# Fitting a nanobody to a Burkholderia O-acetyl transferase

Let's begin with the surface our binder covers. It is built mostly from loops, with a patch of tryptophan, leucine, isoleucine and valine side chains and several charged residues nearby. It belongs to an O-antigen-related O-acetyl transferase from Burkholderia.

Here is the target: MLERLFFLFHRVGRVARARMWRIAGQPAFARRGRASKIFGWRAIRVGKRATIGDACWIQAVERYGGQSFRPSISIGDDVHLSDAVHISAVSSIEIGNGCLLGSRIYIGDHAHGDSADGAHRAMSPARRPLARVEPIRIGDDCWICDGAVILAGTRLAPGCIVAANAVVRLTADAACVIAGNPATIVKRL

And here is the starting nanobody: QVQLQESGGGLVQPGGSLRLSCAASGFTDNYYLLSWVRQAPGEGREWVSSILPFDGNIYYADSVKGRFTIARDNVKNTLYLLMDSLKSDDTAVYYCARMRGLNLDLASWGQGTQVTVSS

The predicted pose of the binder on its target:
Amino acid sequence: MLERLFFLFHRVGRVARARMWRIAGQPAFARRGRASKIFGWRAIRVGKRATIGDACWIQAVERYGGQSFRPSISIGDDVHLSDAVHISAVSSIEIGNGCLLGSRIYIGDHAHGDSADGAHRAMSPARRPLARVEPIRIGDDCWICDGAVILAGTRLAPGCIVAANAVVRLTADAACVIAGNPATIVKRL
Amino acid sequence: QVQLQESGGGLVQPGGSLRLSCAASGFTDNYYLLSWVRQAPGEGREWVSSILPFDGNIYYADSVKGRFTIARDNVKNTLYLLMDSLKSDDTAVYYCARMRGLNLDLASWGQGTQVTVSS
């Protein structure tokens, strides 16, 4: 019975499906692309006029293996996420108003295991606990370019620009340009 | 002073194409979004596309992706919007803008050029 009802919903179409999920209390992106997935919706807040492209994967992770978390994801007003953006939170990820995110971006406030821990190294990668958890804060009007990776503990002041393919784990307390892997501040604005 | 002047609008049939131009001058650095924004009759302004002059990265709103192409000529300081497969929903005044992010309240604007898609 329930499985057949769920199957029927998947045949209704993407626009109608988005409207039905909105009625069910899922985060209300103004536009939602094809094959984009949102998990942990109770812990996800989305501002006005925010949009998300195709094949995005936004998840607030409450449980992983034997671990429990109290995640939150906050996406401000007028934010655009392009295609294949992956946001995964076990603690806290905040994206300020007016941010523009390119395609193929990863934002995650944790790692699968801690390679400095011998007990973790003795496990297969998929069985390791989530570790190195630190909140991520991205200020208003930041521009995150294609292929960037935003790692746990990153804090960006309003107006920062993260260059394409940068791998970022730093604190920028004023508007600047961030580039490279590992990323550094390459210009103050 | 930043100066933005749009041109190239006109009347076109559905499925047709247009190229918009924006003469853009007065910038003191490359750390901004050089953008197209449109406003349909009776609607608020809608972000369409942006390029970052710093590294040339390009972004599109989902409503125009695959149909519109933004391009910049650094020598002529000209921003272009190549619009293909035009639909009636694309009818709007198109503005060239300098933006810090997608917050339109902080943008500098040109005067706009009218695009009308009508059979």

Every structure and every effect on binding here is computed rather than measured. Numbering runs sequentially along each chain, without an antibody scheme.

The binder touches the target with its three binding loops, CDR1, CDR2 and CDR3, and with part of its framework. Each trial edits the best design so far, which I'll call the reference.

## Trial 1: Position 31

We start in CDR1, with Y to W at position 31. If this edit goes ahead, the reference is predicted to remain by far the better binder. The tyrosine rests against the target's I161, V177, K187 and L189. With tryptophan, the binder cannot be placed reliably, so I suspect the larger ring does not fit this mostly hydrophobic spot.

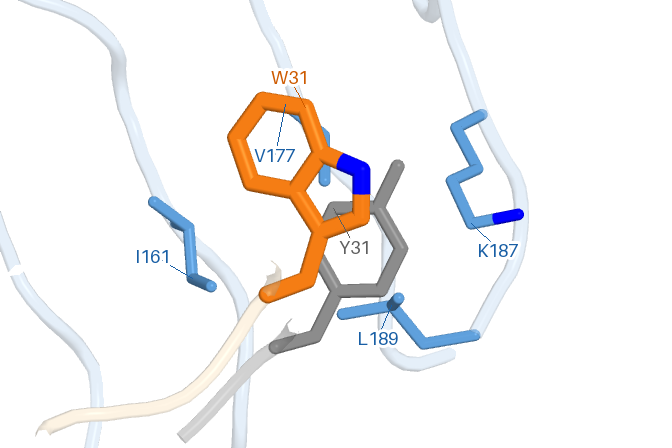
Y to W at position 31, with the old side chain gray, the new one orange, and target residues I161, V177, K187 and L189 blue. Throughout, dashed lines are the polar contacts of just the one model drawn; a bond that most other predictions lack is treated as absent in the text.

## Trial 2: Position 106

Next comes L to G at position 106, in CDR3. I'd call this about neutral for predicted binding. The leucine only grazes the target's D141, and glycine makes no lasting contact. Elsewhere, the binder's D62 gains a salt bridge to target R14, while its K65 loses one to target D83 and sits near that same positive arginine. Binder L102 also leaves target H80. These changes may cancel, and the reference stands.

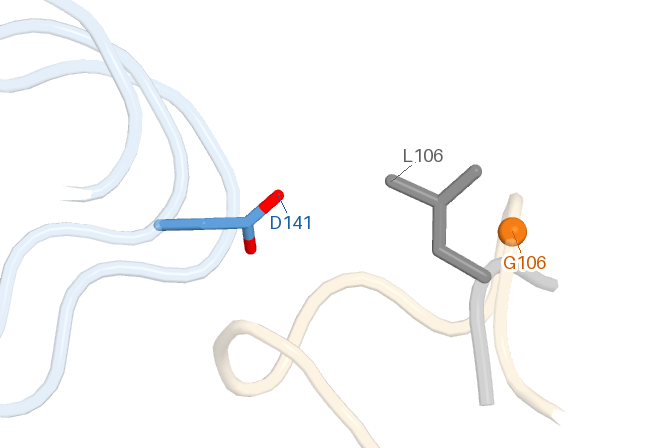
L to G at position 106, beside target D141.

## Trial 3: Positions 101 and 102

Now take G to D at position 101 and L to R at position 102. With both in place, the binder is expected to bind far worse. In the reference, L102 lies against the target's H80, G98 and L100, with a hydrogen bond between its backbone and that of G98. Binder G101 brushes target G98 and D141. The variant has no dependable pose. An acid near an acid could be responsible, as could a charge replacing the leucine.

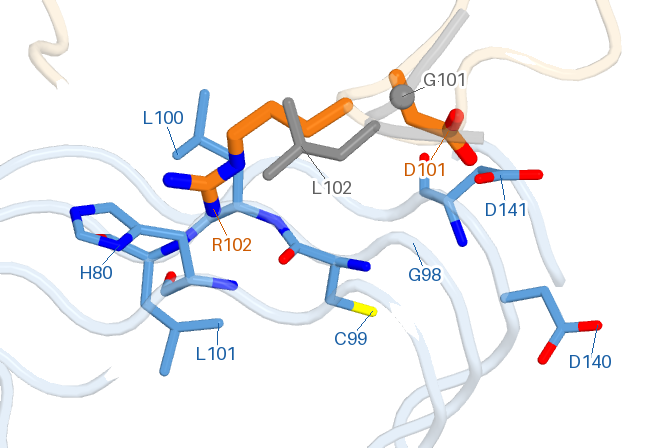
G to D at position 101 and L to R at position 102, overlaid on the reference pose near target H80, G98, L100 and D141.

## Trial 4: Positions 33 and 102

Here we pair L to M at position 33 with L to Q at position 102. Make these edits, and the reference stays far ahead in predicted binding. The binder's L33, in CDR1, sits against target L100 and W143, so both leucines share the target's L100. Methionine is more flexible and glutamine is polar. Either might loosen this hydrophobic cluster, but there is no trustworthy structure to tell us which.

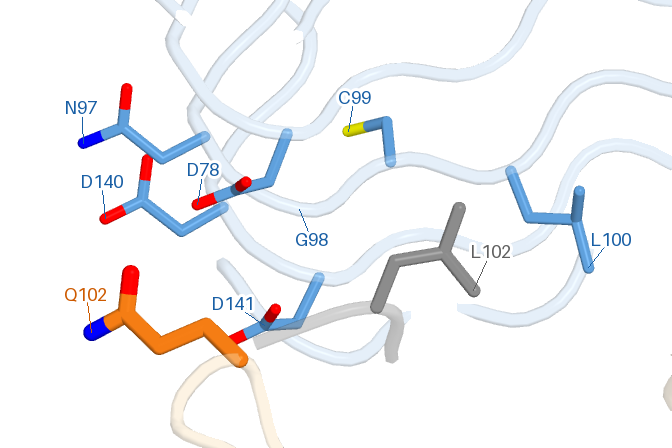
L to Q at position 102, overlaid on the reference pose near target G98, L100 and D141.

## Trial 5: Positions 55 and 103

Consider D to E at position 55, in CDR2, with N to T at position 103, in CDR3. I'd call this pair a winner for predicted binding.

The binder's D55 hardly reaches target C145. Glutamate, a carbon longer, settles against target A163 and A164 and hydrogen bonds to the backbone of A164. Likewise, the binder's N103 only skims target G98 and D141, whereas threonine nestles against target N97 and D141, hydrogen bonding to that aspartate through both backbone and side chain.

Elsewhere, binder Y59 gains a hydrogen bond to target D146, the backbone of binder L102 gains one to target D141, and binder R100 meets target G159. Binder F54 leaves target V177. Turning glancing contacts into hydrogen bonds probably helps, though neither edit can claim the credit alone. Both go into the new reference.

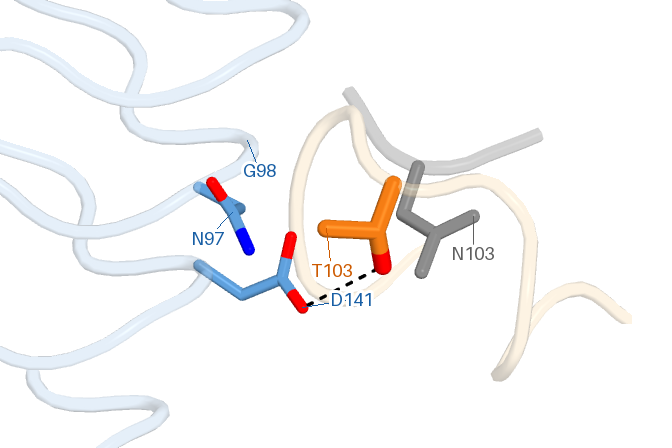
N to T at position 103, with target N97, G98 and D141.

## Trial 6: Positions 55 and 57

Within CDR2, we try E to L at position 55 and N to T at position 57. If these go ahead, the reference is predicted to be the better binder. Leucine touches target C145 and A163, but its side chain cannot supply glutamate's hydrogen bond to target A164. Threonine gives up a faint contact with target D146. Binder F54 regains target V177, and target R14 pairs with binder D62, though with binder K65 close by. The missing hydrogen bond is my likeliest explanation, but it isn't tested alone.

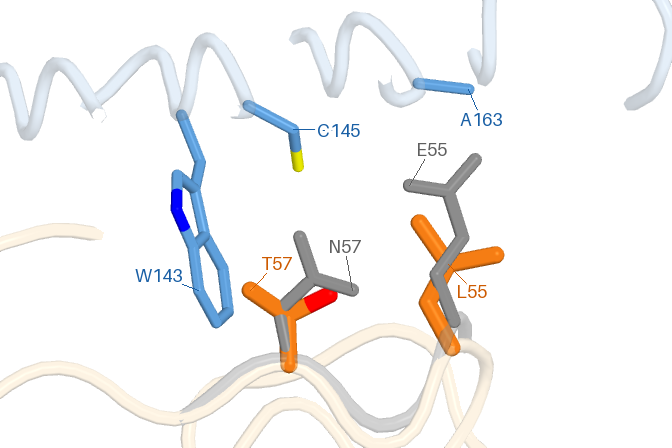
E to L at position 55 and N to T at position 57, with the reference overlaid on the new pose near target W143, C145 and A163.

## Trial 7: Position 101

Back in CDR3, we have G to Y at position 101. With tyrosine in place, modelled binding is far worse. The glycine lies just within reach of target G98 and D141, and the variant finds no convincing placement. Perhaps there is no room for a ring, or the loop needs glycine's backbone freedom.

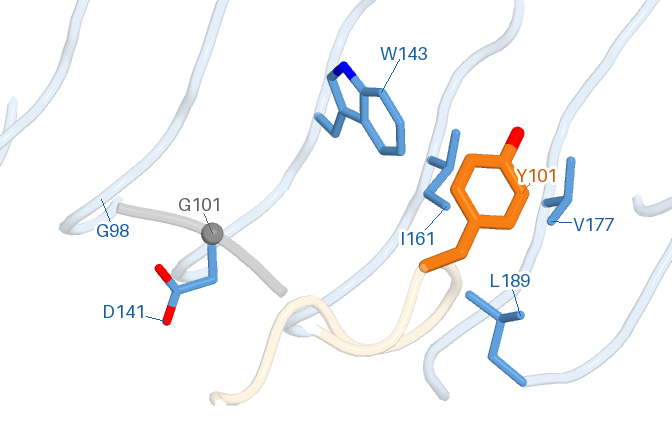
G to Y at position 101, overlaid on the reference pose near target G98, D141 and W143.

## Trial 8: Position 52

What about L to Y at position 52, in CDR2? I'd call it a heavy loser for predicted binding. The leucine presses against the target's W143, a good match of aliphatic chain and aromatic ring. Tyrosine leaves the pose uncertain, possibly because it is too long and rigid for that space.

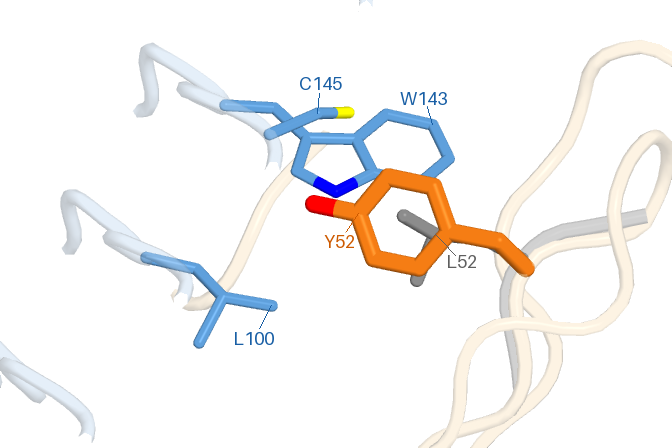
L to Y at position 52, overlaid on the reference pose near target L100, W143 and C145.

## Trial 9: Position 59

Further along CDR2 is Y to R at position 59. Should we make this edit, the reference is expected to bind far better than the result. The tyrosine covers target L100 and G102 and hydrogen bonds to target D146. You might expect arginine to suit that aspartate, yet no reliable complex emerges. I infer that the ring's packing matters more than a complementary charge.

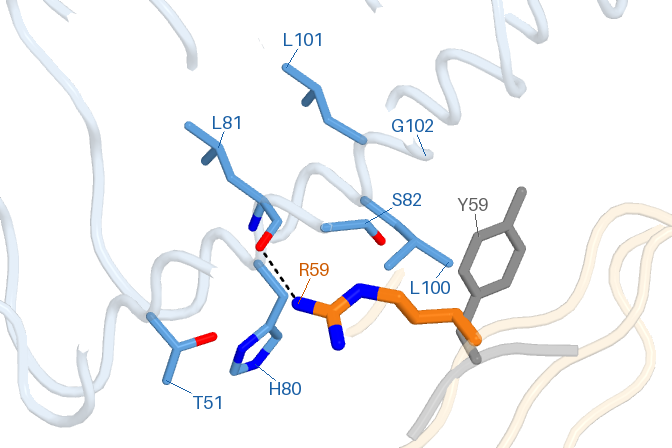
Y to R at position 59, with target H80, S82, L100 and G102.

## Trial 10: Position 32

We return to CDR1 for Y to I at position 32. With isoleucine there, predicted binding falls sharply. The tyrosine makes only light contact with target W143, and the variant's pose is unresolved, so the contacts don't explain a loss this large. The ring may help support the binder's own loops.

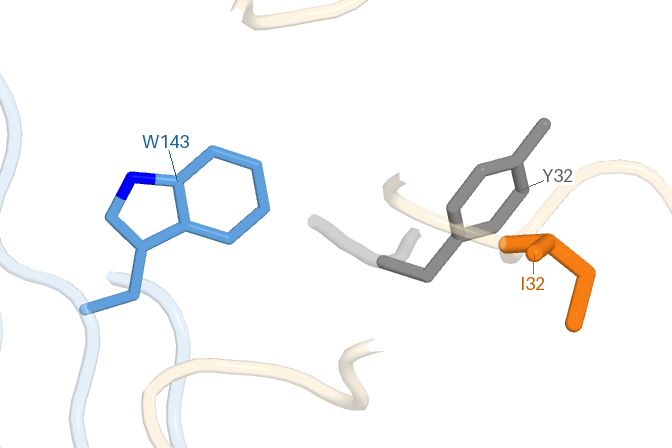
Y to I at position 32, overlaid on the reference pose beside target W143.

## Trial 11: Position 52

Now we try L to P at position 52. If it goes ahead, the reference keeps a wide lead in predicted binding. Proline has less reach than leucine toward target W143, and it constrains the backbone. Either could explain why the binder no longer has a clear placement.

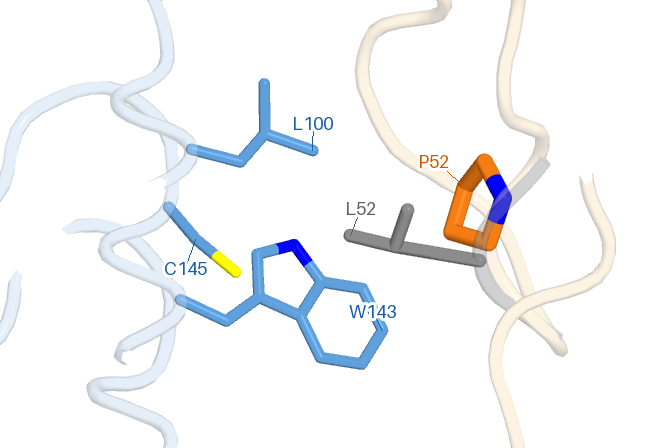
L to P at position 52, overlaid on the reference pose near target L100, W143 and C145.

## Trial 12: Positions 33 and 52

This trial combines L to G at position 33 with L to M at position 52. I'd count it a large loss in modelled binding. Both leucines lean on target W143, and the first also on target L100. Glycine removes a side chain and methionine reshapes the other. With no credible pose, I can only infer that packing around the tryptophan suffers.

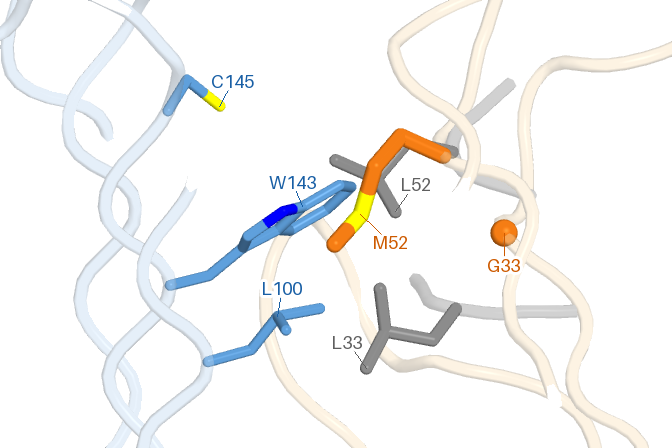
L to G at position 33 and L to M at position 52, overlaid on the reference pose near target L100, W143 and C145.

## Trial 13: Positions 57 and 102

Next are N to V at position 57 and L to H at position 102. Carrying both, the binder is predicted to bind much more poorly. Its N57 scarcely meets target D146, while its L102 fits against target G98 and L100 and makes backbone hydrogen bonds to target G98 and D141. The variant's placement is uncertain. I suspect the polar histidine, though valine may contribute.

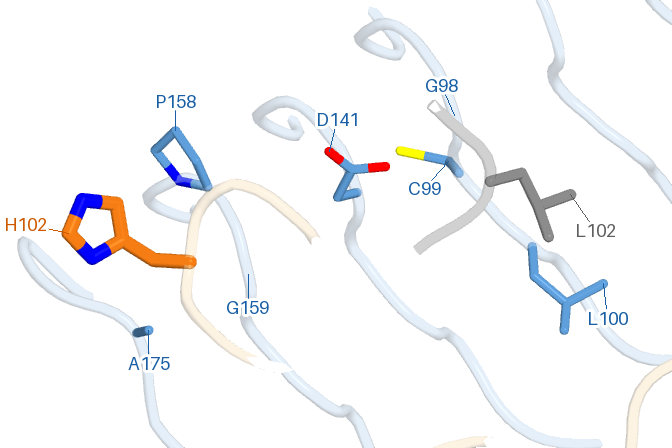
L to H at position 102, overlaid on the reference pose near target G98, L100 and D141.

## Trial 14: Position 52

Take L to F at position 52. If we make it, the reference remains the better binder in the prediction. Phenylalanine keeps the contact with target W143 and adds target I161. However, binder E55 stops packing against target A164, and binder Y59 loses its hydrogen bond to target D146. The larger ring may nudge CDR2 out of position, so a local gain comes at its neighbours' expense.

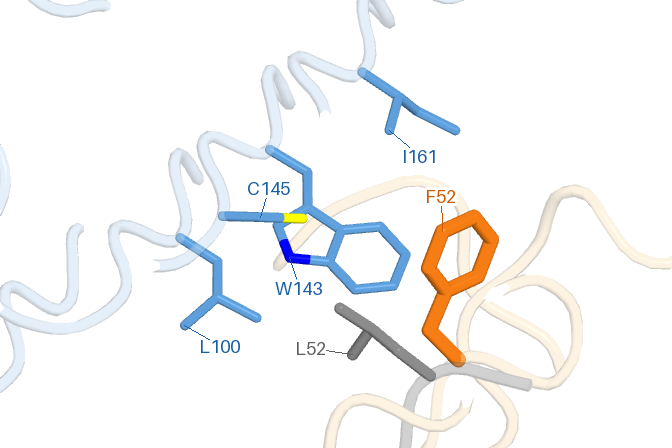
L to F at position 52, with target L100, W143, C145 and I161.

## Trial 15: Position 106

We revisit L to G at position 106, now alongside the binder's E55 and T103. With glycine in place, the binder is expected to bind better. Neither residue holds a contact with the target, so the effect looks indirect, perhaps through a more flexible CDR3. The backbone of binder R100 gains a hydrogen bond to target W143 as that residue leaves target G159. Binder F54 returns to target V177, and binder Y59 loses its bond to target D146.

Notice that this same edit is about neutral in trial 2: its value depends on the rest of the sequence. Here it joins the reference.

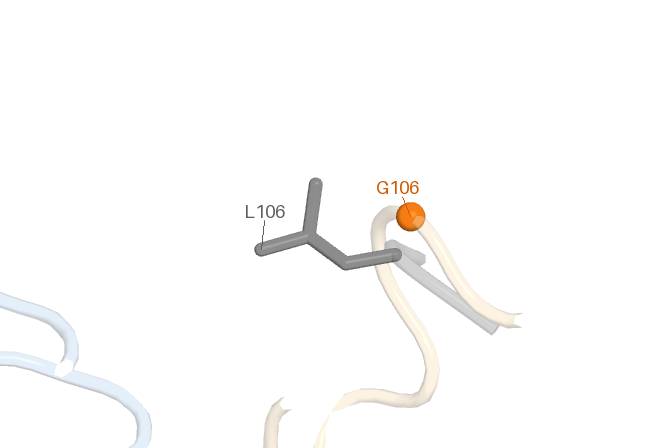
L to G at position 106, with no target residue near enough to draw.

## Trial 16: Positions 52 and 102

Now we pair L to M at position 52 with L to V at position 102. I'd call this a loser for predicted binding, by a wide margin. Both positions stay hydrophobic, yet no firm pose results. Valine is shorter and branches beside the backbone, which could disturb the fit at target G98 and L100. Methionine might equally sit poorly on target W143.

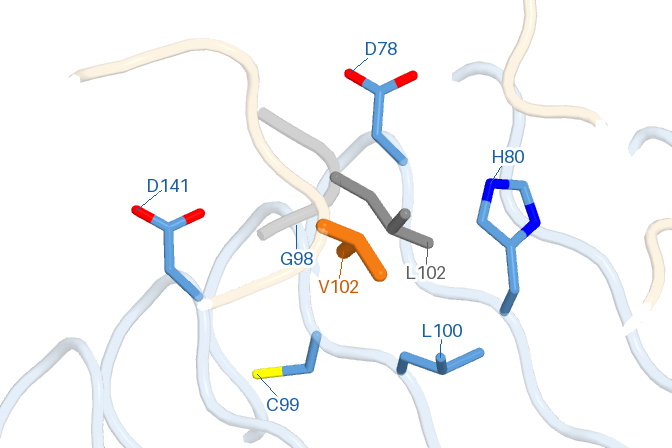
L to V at position 102, with target H80, G98, L100 and D141.

## Trial 17: Positions 102 and 103

Here we have L to F at position 102 and T to S at position 103. If these go ahead, the reference is predicted to be much the stronger binder. Its leucine and threonine hold CDR3 against target N97, G98, L100 and D141. The variant cannot be positioned with confidence. Phenylalanine may crowd the site, while serine keeps the hydroxyl but drops a methyl group that may aid packing.

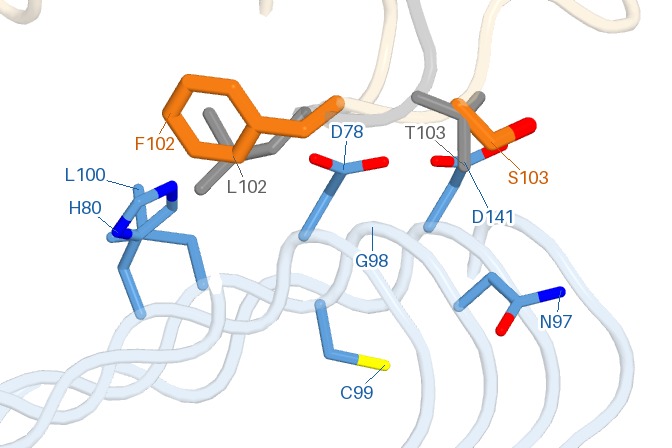
L to F at position 102 and T to S at position 103, with target N97, G98, L100 and D141.

## Trial 18: Positions 102 and 103

Now L to F at position 102 comes with T to R at position 103. With these in place, computed binding is far worse, again without a reliable pose. Arginine could in principle pair with target D141, but it lacks threonine's short reach and hydroxyl. Phenylalanine is common to this trial and the previous one, which makes it a suspect without isolating it.

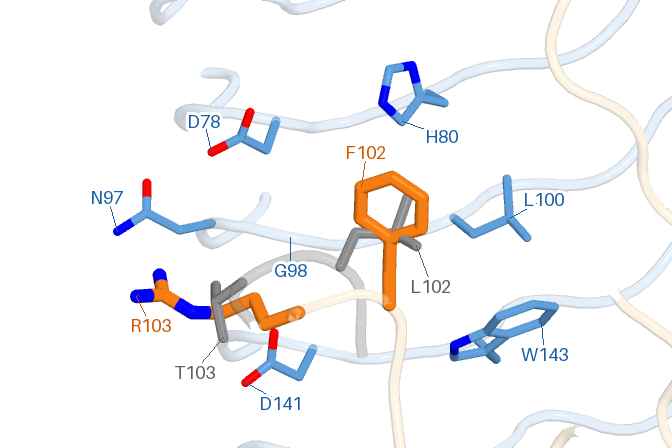
L to F at position 102 and T to R at position 103, with target N97, G98, L100 and D141.

## What this target wants

The best design carries D to E at position 55, N to T at position 103 and L to G at position 106. It is predicted to bind far better than the start, with moderate confidence in its interface.

Here is its sequence: QVQLQESGGGLVQPGGSLRLSCAASGFTDNYYLLSWVRQAPGEGREWVSSILPFEGNIYYADSVKGRFTIARDNVKNTLYLLMDSLKSDDTAVYYCARMRGLTLDGASWGQGTQVTVSS

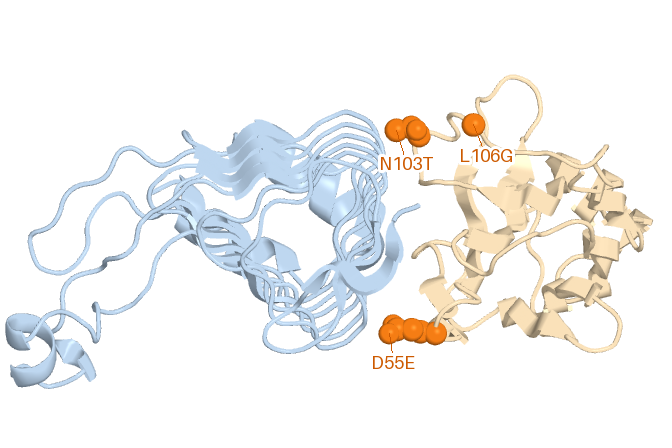
The whole final complex, with the target pale blue, the binder pale orange, and the side chains that differ from the start as orange spheres.

The predictions favor a closely fitted hydrophobic centre, with the binder's leucines at 33, 52 and 102 around target L100 and W143. Position 52 is tested alone, whereas 33 and 102 change only in paired edits. Binder aromatics surround this centre: Y31 on target I161 and V177, Y59 on target L100 and G102, and the unedited W47 and F54.

At the edges, they favor polar side chains that reach a hydrogen bond partner: binder E55 to the backbone of target A164, and binder T103 to target D141. The CDR3 backbone also bonds to target G98, D141 and W143, while framework D62 and K65 form salt bridges with target R14 and D83. With E55 and T103 present, the binder does better in the predictions with glycine at 106.

They argue against larger rings at binder positions 31 and 52, arginine at 59, and replacing the leucine at 102. They also favor keeping the binder's Y32 and G101, because even a residue with very little target contact can be costly to change.